The target is the CRISPR type III-B/RAMP module-associated protein Cmr5 from Chloroflexota.

Target sequence: MKTIEQELAKQVYDRVETFAEAHPVKDCPERKKYGGLAHKLPILVRTAGLAEALAFAQSRKKDEHRDKMLDDLAQALGKTDRNALADASRRAGLQEYVRLTRRTMLALKWFKRFAQSVLEVEATDEGDERGGS

Starting minibinder: MEYIYILLNKKGHLIEFDDEEEAKEFKEKNKGEKLTLFKISKELFEEFLEKNSGITYEEFRSNEGKKLRKELIKLAKKLQ

Predicted starting complex, target first:
Amino acid sequence: MKTIEQELAKQVYDRVETFAEAHPVKDCPERKKYGGLAHKLPILVRTAGLAEALAFAQSRKKDEHRDKMLDDLAQALGKTDRNALADASRRAGLQEYVRLTRRTMLALKWFKRFAQSVLEVEATDEGDERGGS
Amino acid sequence: MEYIYILLNKKGHLIEFDDEEEAKEFKEKNKGEKLTLFKISKELFEEFLEKNSGITYEEFRSNEGKKLRKELIKLAKKLQ
Repeated sequence: MKTIEQELAKQVYDRVETFAEAHPVKDCPERKKYGGLAHKLPILVRTAGLAEALAFAQSRKKDEHRDKMLDDLAQALGKTDRNALADASRRAGLQEYVRLTRRTMLALKWFKRFAQSVLEVEATDEGDERGGS
Repeated sequence: MEYIYILLNKKGHLIEFDDEEEAKEFKEKNKGEKLTLFKISKELFEEFLEKNSGITYEEFRSNEGKKLRKELIKLAKKLQ
């Protein structure tokens, strides 16, 4: 029997592994952008809130690999894509918003872990996820 | 009794932590956000969320939700 956390870990792992196979060169910019967002997004959710963090992540300079990370996150959470996840976060009732935030933070824990272990991207590695640098 | 630690700012942003020291460190690193730290039992917080299931998150963060945010903090303090 799988727990909710075990199923989420599998959903995240499969997506990160697929990304790693598509971008097999370690230290490549693609991995740094994807993995860099995986490290930064939990911080953004905590500082700005889920809805604002998702909006902020999408308002930066467009990058298909950061967008892929957001789509992978959304799909791991059972949403069609990053826009559907963002829409859900903006329209949720209070109880649903808190629950969605909990599931998102749990998924991001796995994204961060697999960014380190599968993509070999550390929290200090530079993916251009911020507008000023 | 299981507790969570909550940081809540004036914009109504609500942040949950399982660990008190992590919540304190976050508050210290983000002093400009004017975060209020409190702990609440998981059971009581879930009851709060269920009692207020008719409000949207946007309403909770709005000026209209200000009393509700204050009530949450007050509710948490009753148990301390």

All structures and outcomes here come from comparing computer predictions, not from measurement.

## Round 1: I15T + E50K

The predicted verdict on I15T + E50K is a large gain. On binder strand 2, I15 rests against target R46, whereas threonine offers that arginine a hydrogen bond. In helix 2, K50 lies against target Q95, which E50 only grazed. The binder also gains hydrogen bonds from the E16 backbone to target R46 and from R61 to the backbone of target A48, though its losses include the E22 salt bridge to target R46. A polar partner plausibly suits the arginine, but neither mutation is tested alone. This design becomes the template.

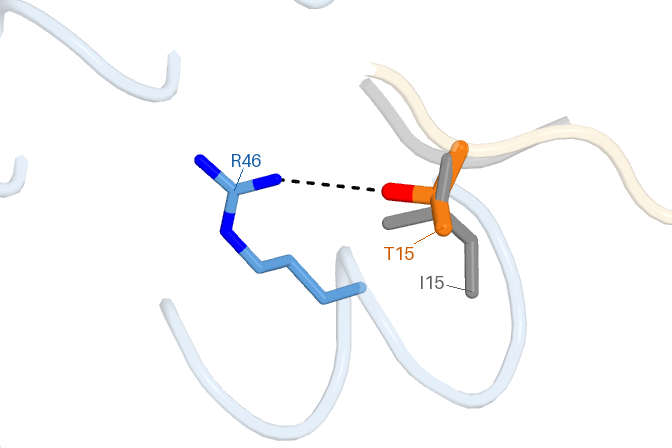
I15T beside target R46, with the old side chain in gray, the new one in orange and the target in blue. In every panel, a dashed line is a polar contact in that particular model; only those that persist from model to model count as bonds in the text.

## Round 2: F45E + E46A

Following F45E + E46A, the binder is predicted to bind less tightly than the template. The pair shifts a negative charge along helix 2, so E45 takes over the salt bridge to target R102 and A46 makes no lasting contact. Binder E16 also stops leaning on that arginine. The charge may be better placed at position 46, or the phenylalanine may be missed. The template stays.

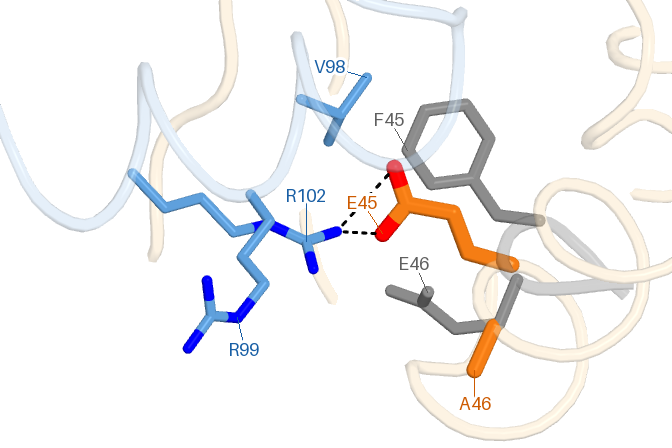
F45E + E46A with target V98, R99 and R102.

## Round 3: K50M + I55A

Our model suggests that K50M + I55A greatly hinders recognition of the target. Binder M50 only brushes target Q95, where lysine sat closely. In the binder loop, A55 preserves the backbone hydrogen bond to target L94, which needs no particular side chain. Binder R61 loses its bond to target A48. These modest changes do not fully explain so large a drop, and both mutations are discarded.

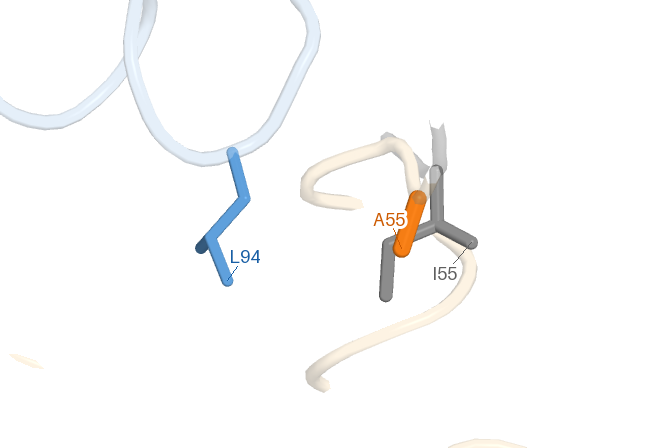
I55A next to target L94.

## Round 4: S53R + Y57F

For S53R + Y57F, the computed verdict is a large loss. Binder loop position 53 skims target G93, L94 and Q95 as either serine or arginine. In helix 3, F57 keeps its contact with target Y97, adding packing against target L94 and a backbone hydrogen bond to target A92. Apart from a lost bond between binder R61 and target A48, the contacts offer little explanation. The template is unchanged.

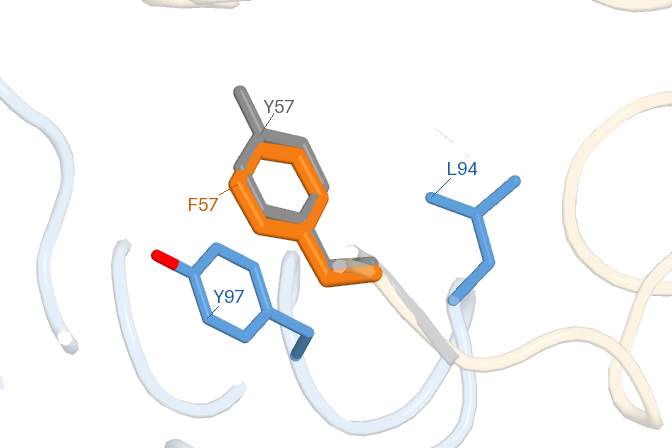
Y57F with target L94 and Y97.

## Round 5: E33L + R61A

With E33L + R61A, binding is expected to weaken. In a binder loop, L33 settles against target T47, which glutamate hardly reached. In helix 3, however, removing R61 removes a salt bridge to target E52 and the hydrogen bond to the backbone of target A48. The added packing probably cannot repay those polar contacts, and the pair is dropped.

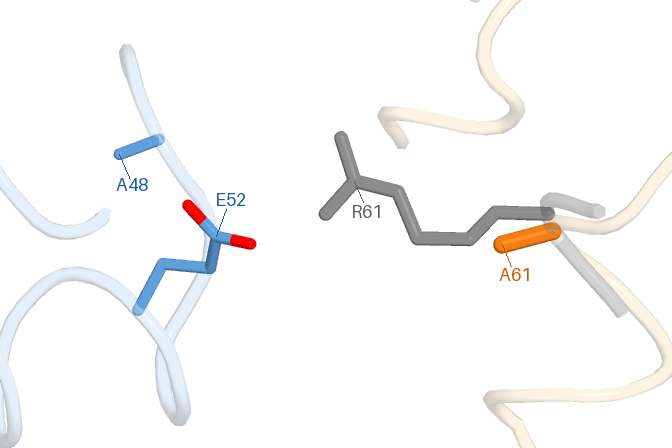
R61A near target A48 and E52.

## Round 6: K34F + T56P

Our model suggests that K34F + T56P enhances recognition. Both sit in binder loops and make only light contact: F34 now brushes target R46 and T47, while P56 skims target A92, G93 and L94, as threonine did. The clearer changes lie elsewhere, as binder N9 and H13 gain hydrogen bonds to the backbones of target T47 and V45, respectively. Proline restricts a loop's motion and phenylalanine adds bulk, so either might help position the binder. Both are carried into the new template.

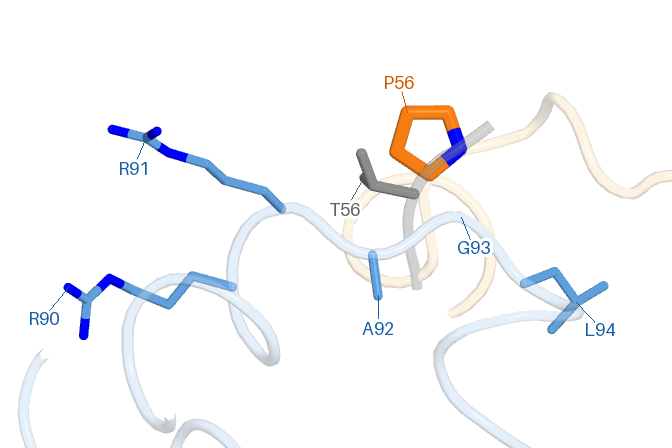
T56P alongside target R90, R91, A92, G93 and L94.

## Round 7: L44V + L49I

The predicted verdict on L44V + L49I is neutral. In binder helix 2, position 44 has no stable contact with the target before or after. I49 covers target L94, Q95 and V98 just as leucine did, and binder F45 now rests on target V98. This largely hydrophobic patch appears to tolerate a change in branching, but with no clear benefit the template stays.

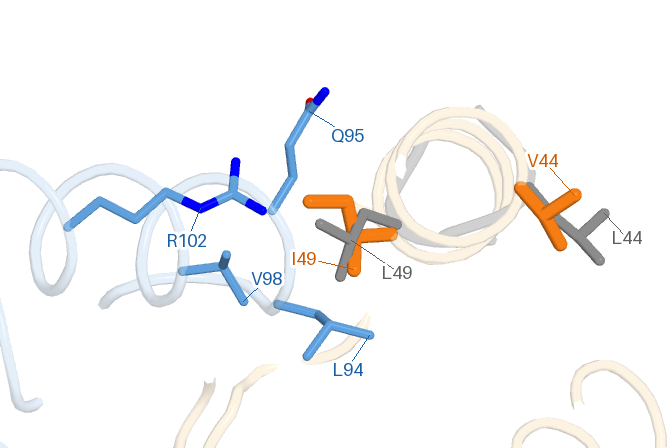
L44V + L49I with target L94, Q95, V98 and R102.

## Round 8: N9A + H13M

Following N9A + H13M, the binder is predicted to hold the target less tightly. On strand 1, alanine gives up the hydrogen bond from N9 to the backbone of target T47. On strand 2, methionine fits against target T47, A48 and G49 but loses histidine's bonds to the backbone of target V45, R46 and G49. Exposed backbone generally favors polar partners, which likely explains the loss. Neither mutation is kept.

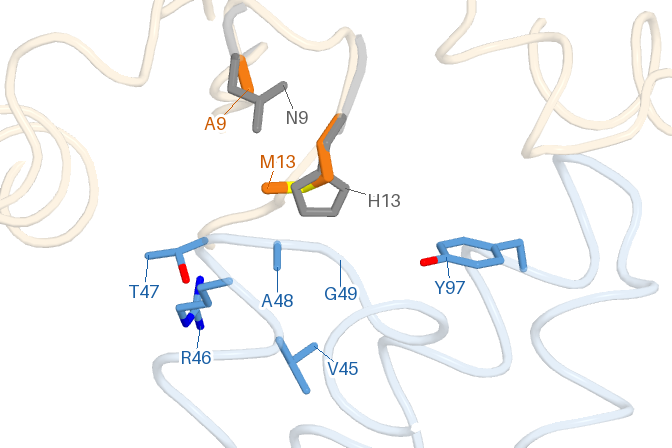
N9A + H13M with target residues V45 to G49 and Y97.

## Round 9: F26W + K29E

Our model suggests that F26W + K29E hinders recognition. In binder helix 1, W26 retains the contacts with target R46 and T47 and also reaches target I43, while position 29 stays out of contact. However, binder T15 and E16 lose their hydrogen bonds to target R46. The larger ring may disturb the fit around that arginine, although the charge reversal could also contribute. The template stands.

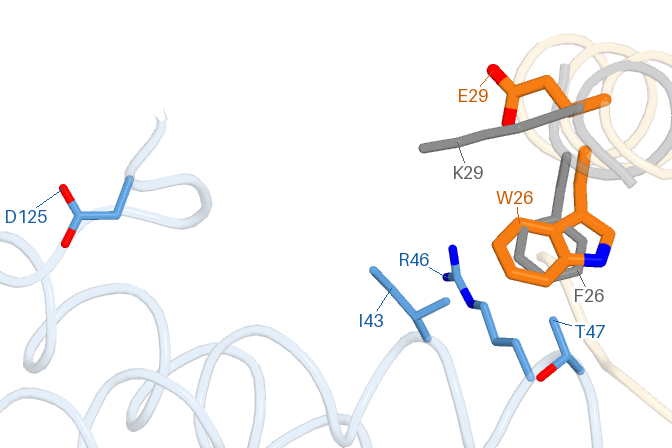
F26W + K29E with target I43, R46, T47 and D125.

## Round 10: H13Y + F26Y

For H13Y + F26Y, the computed verdict is a loss. Binder Y26 touches target R46 and T47 as phenylalanine did. Binder Y13 lies against target A48, G49 and E52 but makes none of histidine's hydrogen bonds to the target backbone. Tyrosine carries its polar group farther out, so the geometry may no longer match. The pair is set aside.

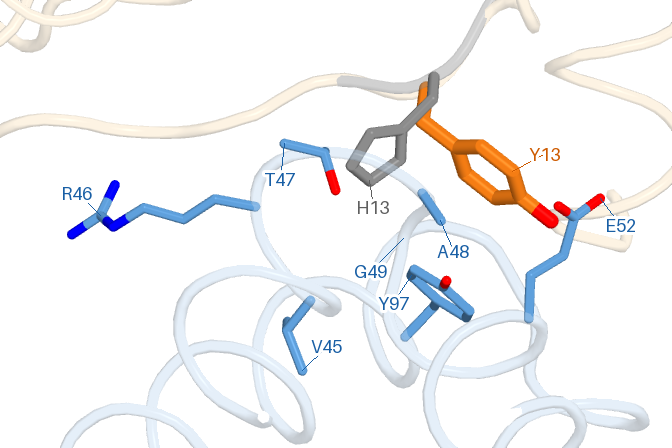
H13Y with target residues V45 to G49, E52 and Y97.

## Round 11: H13Y + F34M

After H13Y + F34M, binding is expected to be much weaker. Binder Y13 again lacks histidine's hydrogen bonds, and M34 gives up the light contact with target R46 and T47. Binder N9 also loses its bond to target T47. The steeper fall than in round 10 hints that F34 supports this region, though Y13 has a different companion mutation in each case. The template is retained.

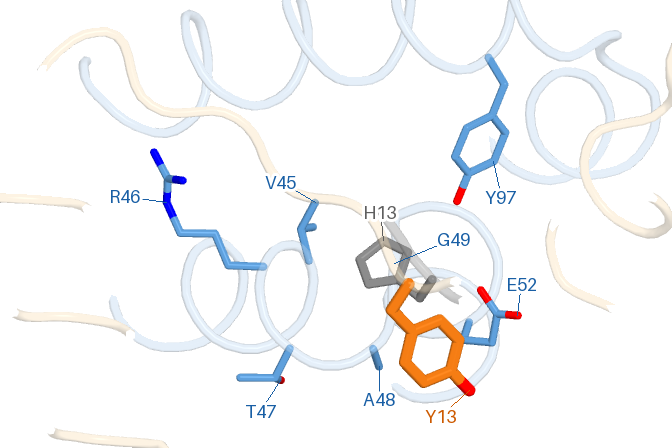
H13Y shown against target V45 to G49, E52 and Y97.

## Round 12: Y57L + E58Y

Our model suggests that Y57L + E58Y impairs recognition. In binder helix 3, L57 still meets target Y97 but loses the packing against target L94 and the backbone bond to target A92 that Y57 makes in this template. Y58 loses glutamate's glancing contact with target R90. Hydrogen bonds from binder N9 and H13 also lapse, so the ring at 57 may help seat the wider interface. Both mutations are dropped.

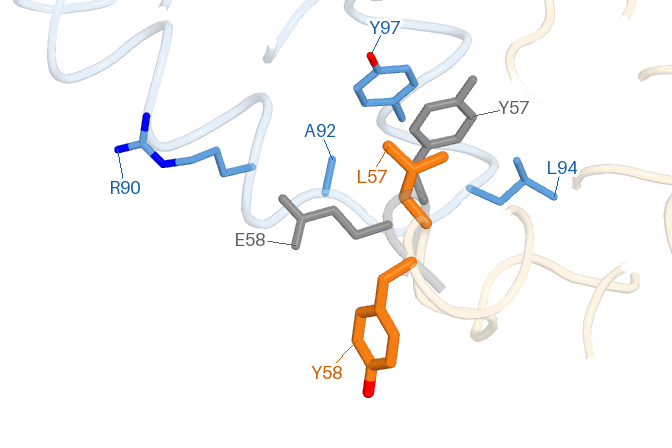
Y57L + E58Y with target R90, A92, L94 and Y97.

## Round 13: H13K + E46K

The predicted verdict on H13K + E46K is a large loss. Binder K13 finds a salt bridge to target E52 and a hydrogen bond to the backbone of target A48, but forfeits histidine's bonds. Binder K46 loses the salt bridge to target R102, putting a positive charge where a negative one served. Binder E16 also loses its backbone bond to target R46. The new ion pair apparently cannot compensate, and the template stays.

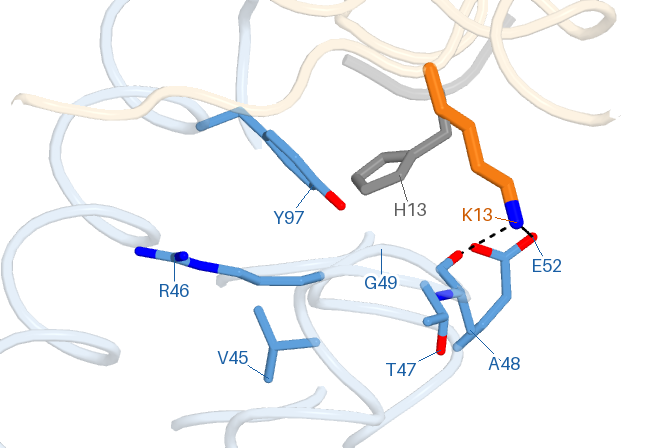
H13K with target residues V45 to G49, E52 and Y97.

## Round 14: F17Y + N30A

Following F17Y + N30A, the modelled binding is weaker. On binder strand 2, Y17 rests on target R46 as phenylalanine did, while loop residue A30 loses a faint contact with target T47. Binder H13, though unmutated, trades its usual hydrogen bonds for one to the backbone of target A48. The harm may therefore be indirect, through a shift in that histidine. Neither mutation is adopted.

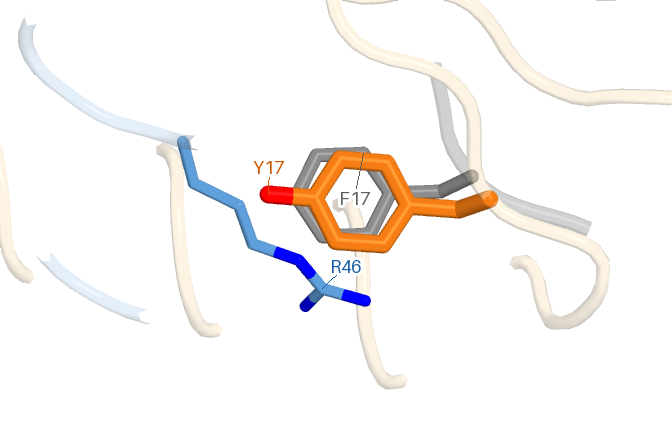
F17Y beside target R46.

## Round 15: F34E + F60M

Our model suggests that F34E + F60M hinders recognition. In binder helix 3, methionine maintains the contact of F60 with target L94. Binder E34 no longer brushes target R46 and T47, and the N9 and H13 hydrogen bonds gained in round 6 disappear. This again points to a supporting role for F34, without isolating it. The template is unchanged.

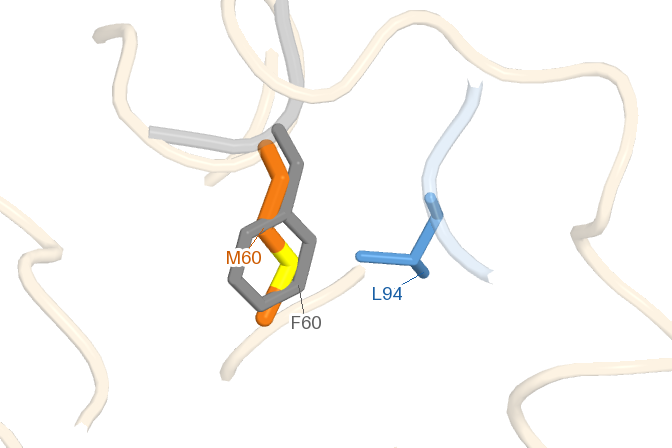
F60M next to target L94.

## Round 16: E16K + P56L

For E16K + P56L, the computed verdict is a large loss. The variant cannot be placed reliably on the target, so its contacts are unknown. In the template, binder E16 forms a salt bridge with target R102 and a backbone hydrogen bond to target R46. Lysine could repel these arginines, and replacing P56 could loosen its loop, but both ideas are conjecture. The pair is discarded.

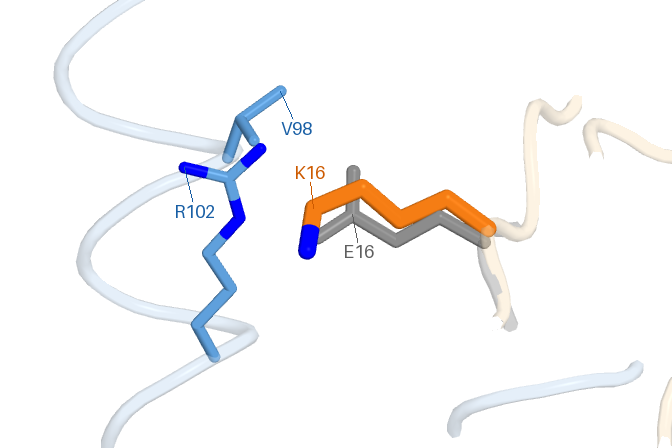
E16K with target V98 and R102, the variant overlaid on the template's pose.

## Round 17: F48L + K50L

With F48L + K50L, the binder is predicted to bind less tightly. In helix 2, L48 loses the contact that phenylalanine makes with target L94. Binder K50 only grazes target Q95 in this template, and leucine does the same. Hydrogen bonds from binder H13 to target G49 and from binder R61 to target A48 also vanish. Shorter reach at position 48 is one plausible cause, and the template stays.

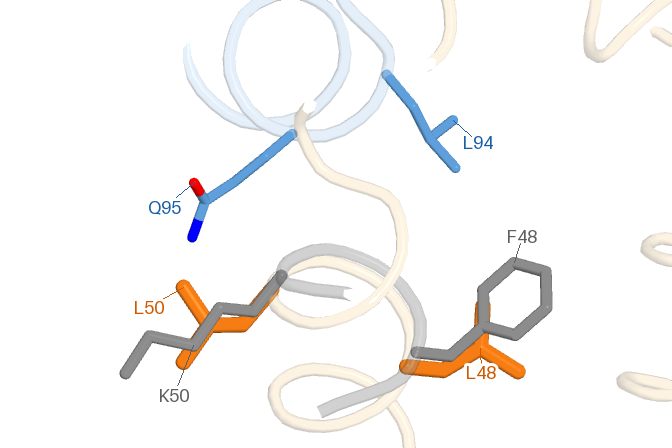
F48L + K50L with target L94 and Q95.

## Round 18: N9T + F45W

Our model suggests that N9T + F45W leaves recognition about the same. Binder T9 stays near target T47 without asparagine's hydrogen bond, and W45, like phenylalanine, only skims target V98 and R102. Unless the mutations offset each other, the N9 bond is dispensable, which makes H13M the likelier source of the loss in round 8. The template is kept.

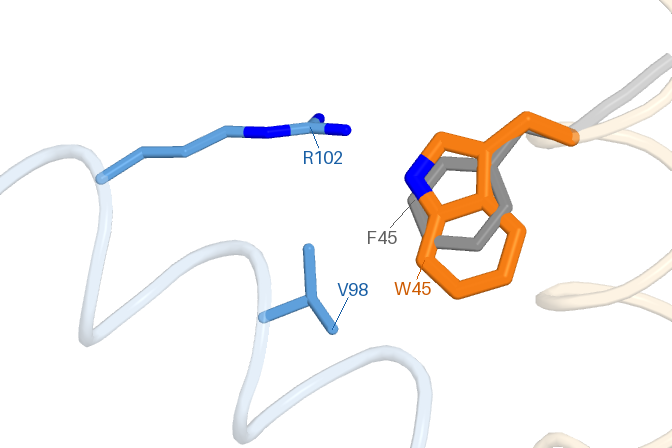
F45W near target V98 and R102.

## What the predictions favor

The best design is the round 6 template, which carries I15T + K34F + E50K + T56P. Its interface is confidently modelled, and it is predicted to bind far better than the starting minibinder.

Final sequence: MEYIYILLNKKGHLTEFDDEEEAKEFKEKNKGEFLTLFKISKELFEEFLKKNSGIPYEEFRSNEGKKLRKELIKLAKKLQ

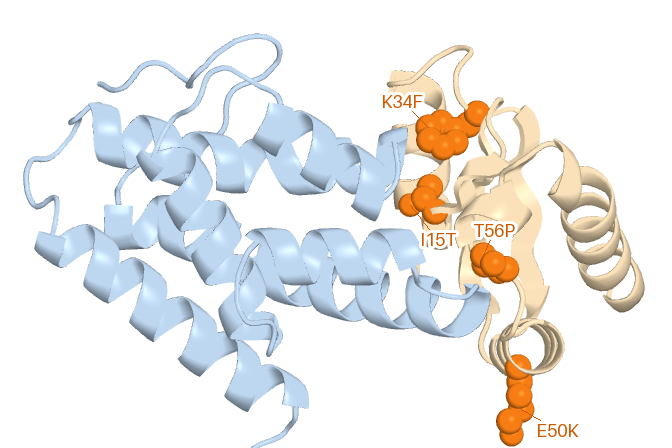
The final complex, with the target in pale blue, the binder in pale orange and side chains that differ from the start as orange spheres.

Along target V45 to G49, the predictions favor well-placed polar groups. Binder H13 bonds to the target backbone, and every variant with methionine, tyrosine or lysine there fares worse. Binder T15 and the E16 backbone hydrogen-bond to target R46, with binder F17 and F26 packed against it, while binder R61 reaches the backbone of target A48. Phenylalanine at binder position 34 appears to support this arrangement.

Around target L94, Y97 and V98, they favor hydrophobic cover: aromatic rings at binder positions 48, 57 and 60, and leucine or isoleucine at 49. The backbones of binder I55 and Y57 fasten to target L94 and A92. Target R102 is best served by glutamates at binder positions 16 and 46.

Since the mutations come in pairs, each preference is an inference. Taken together, the predictions argue against replacing binder H13, placing positive charge opposite target R102, shrinking the rings over target L94, or adding packing at the expense of the hydrogen bonds around target R46.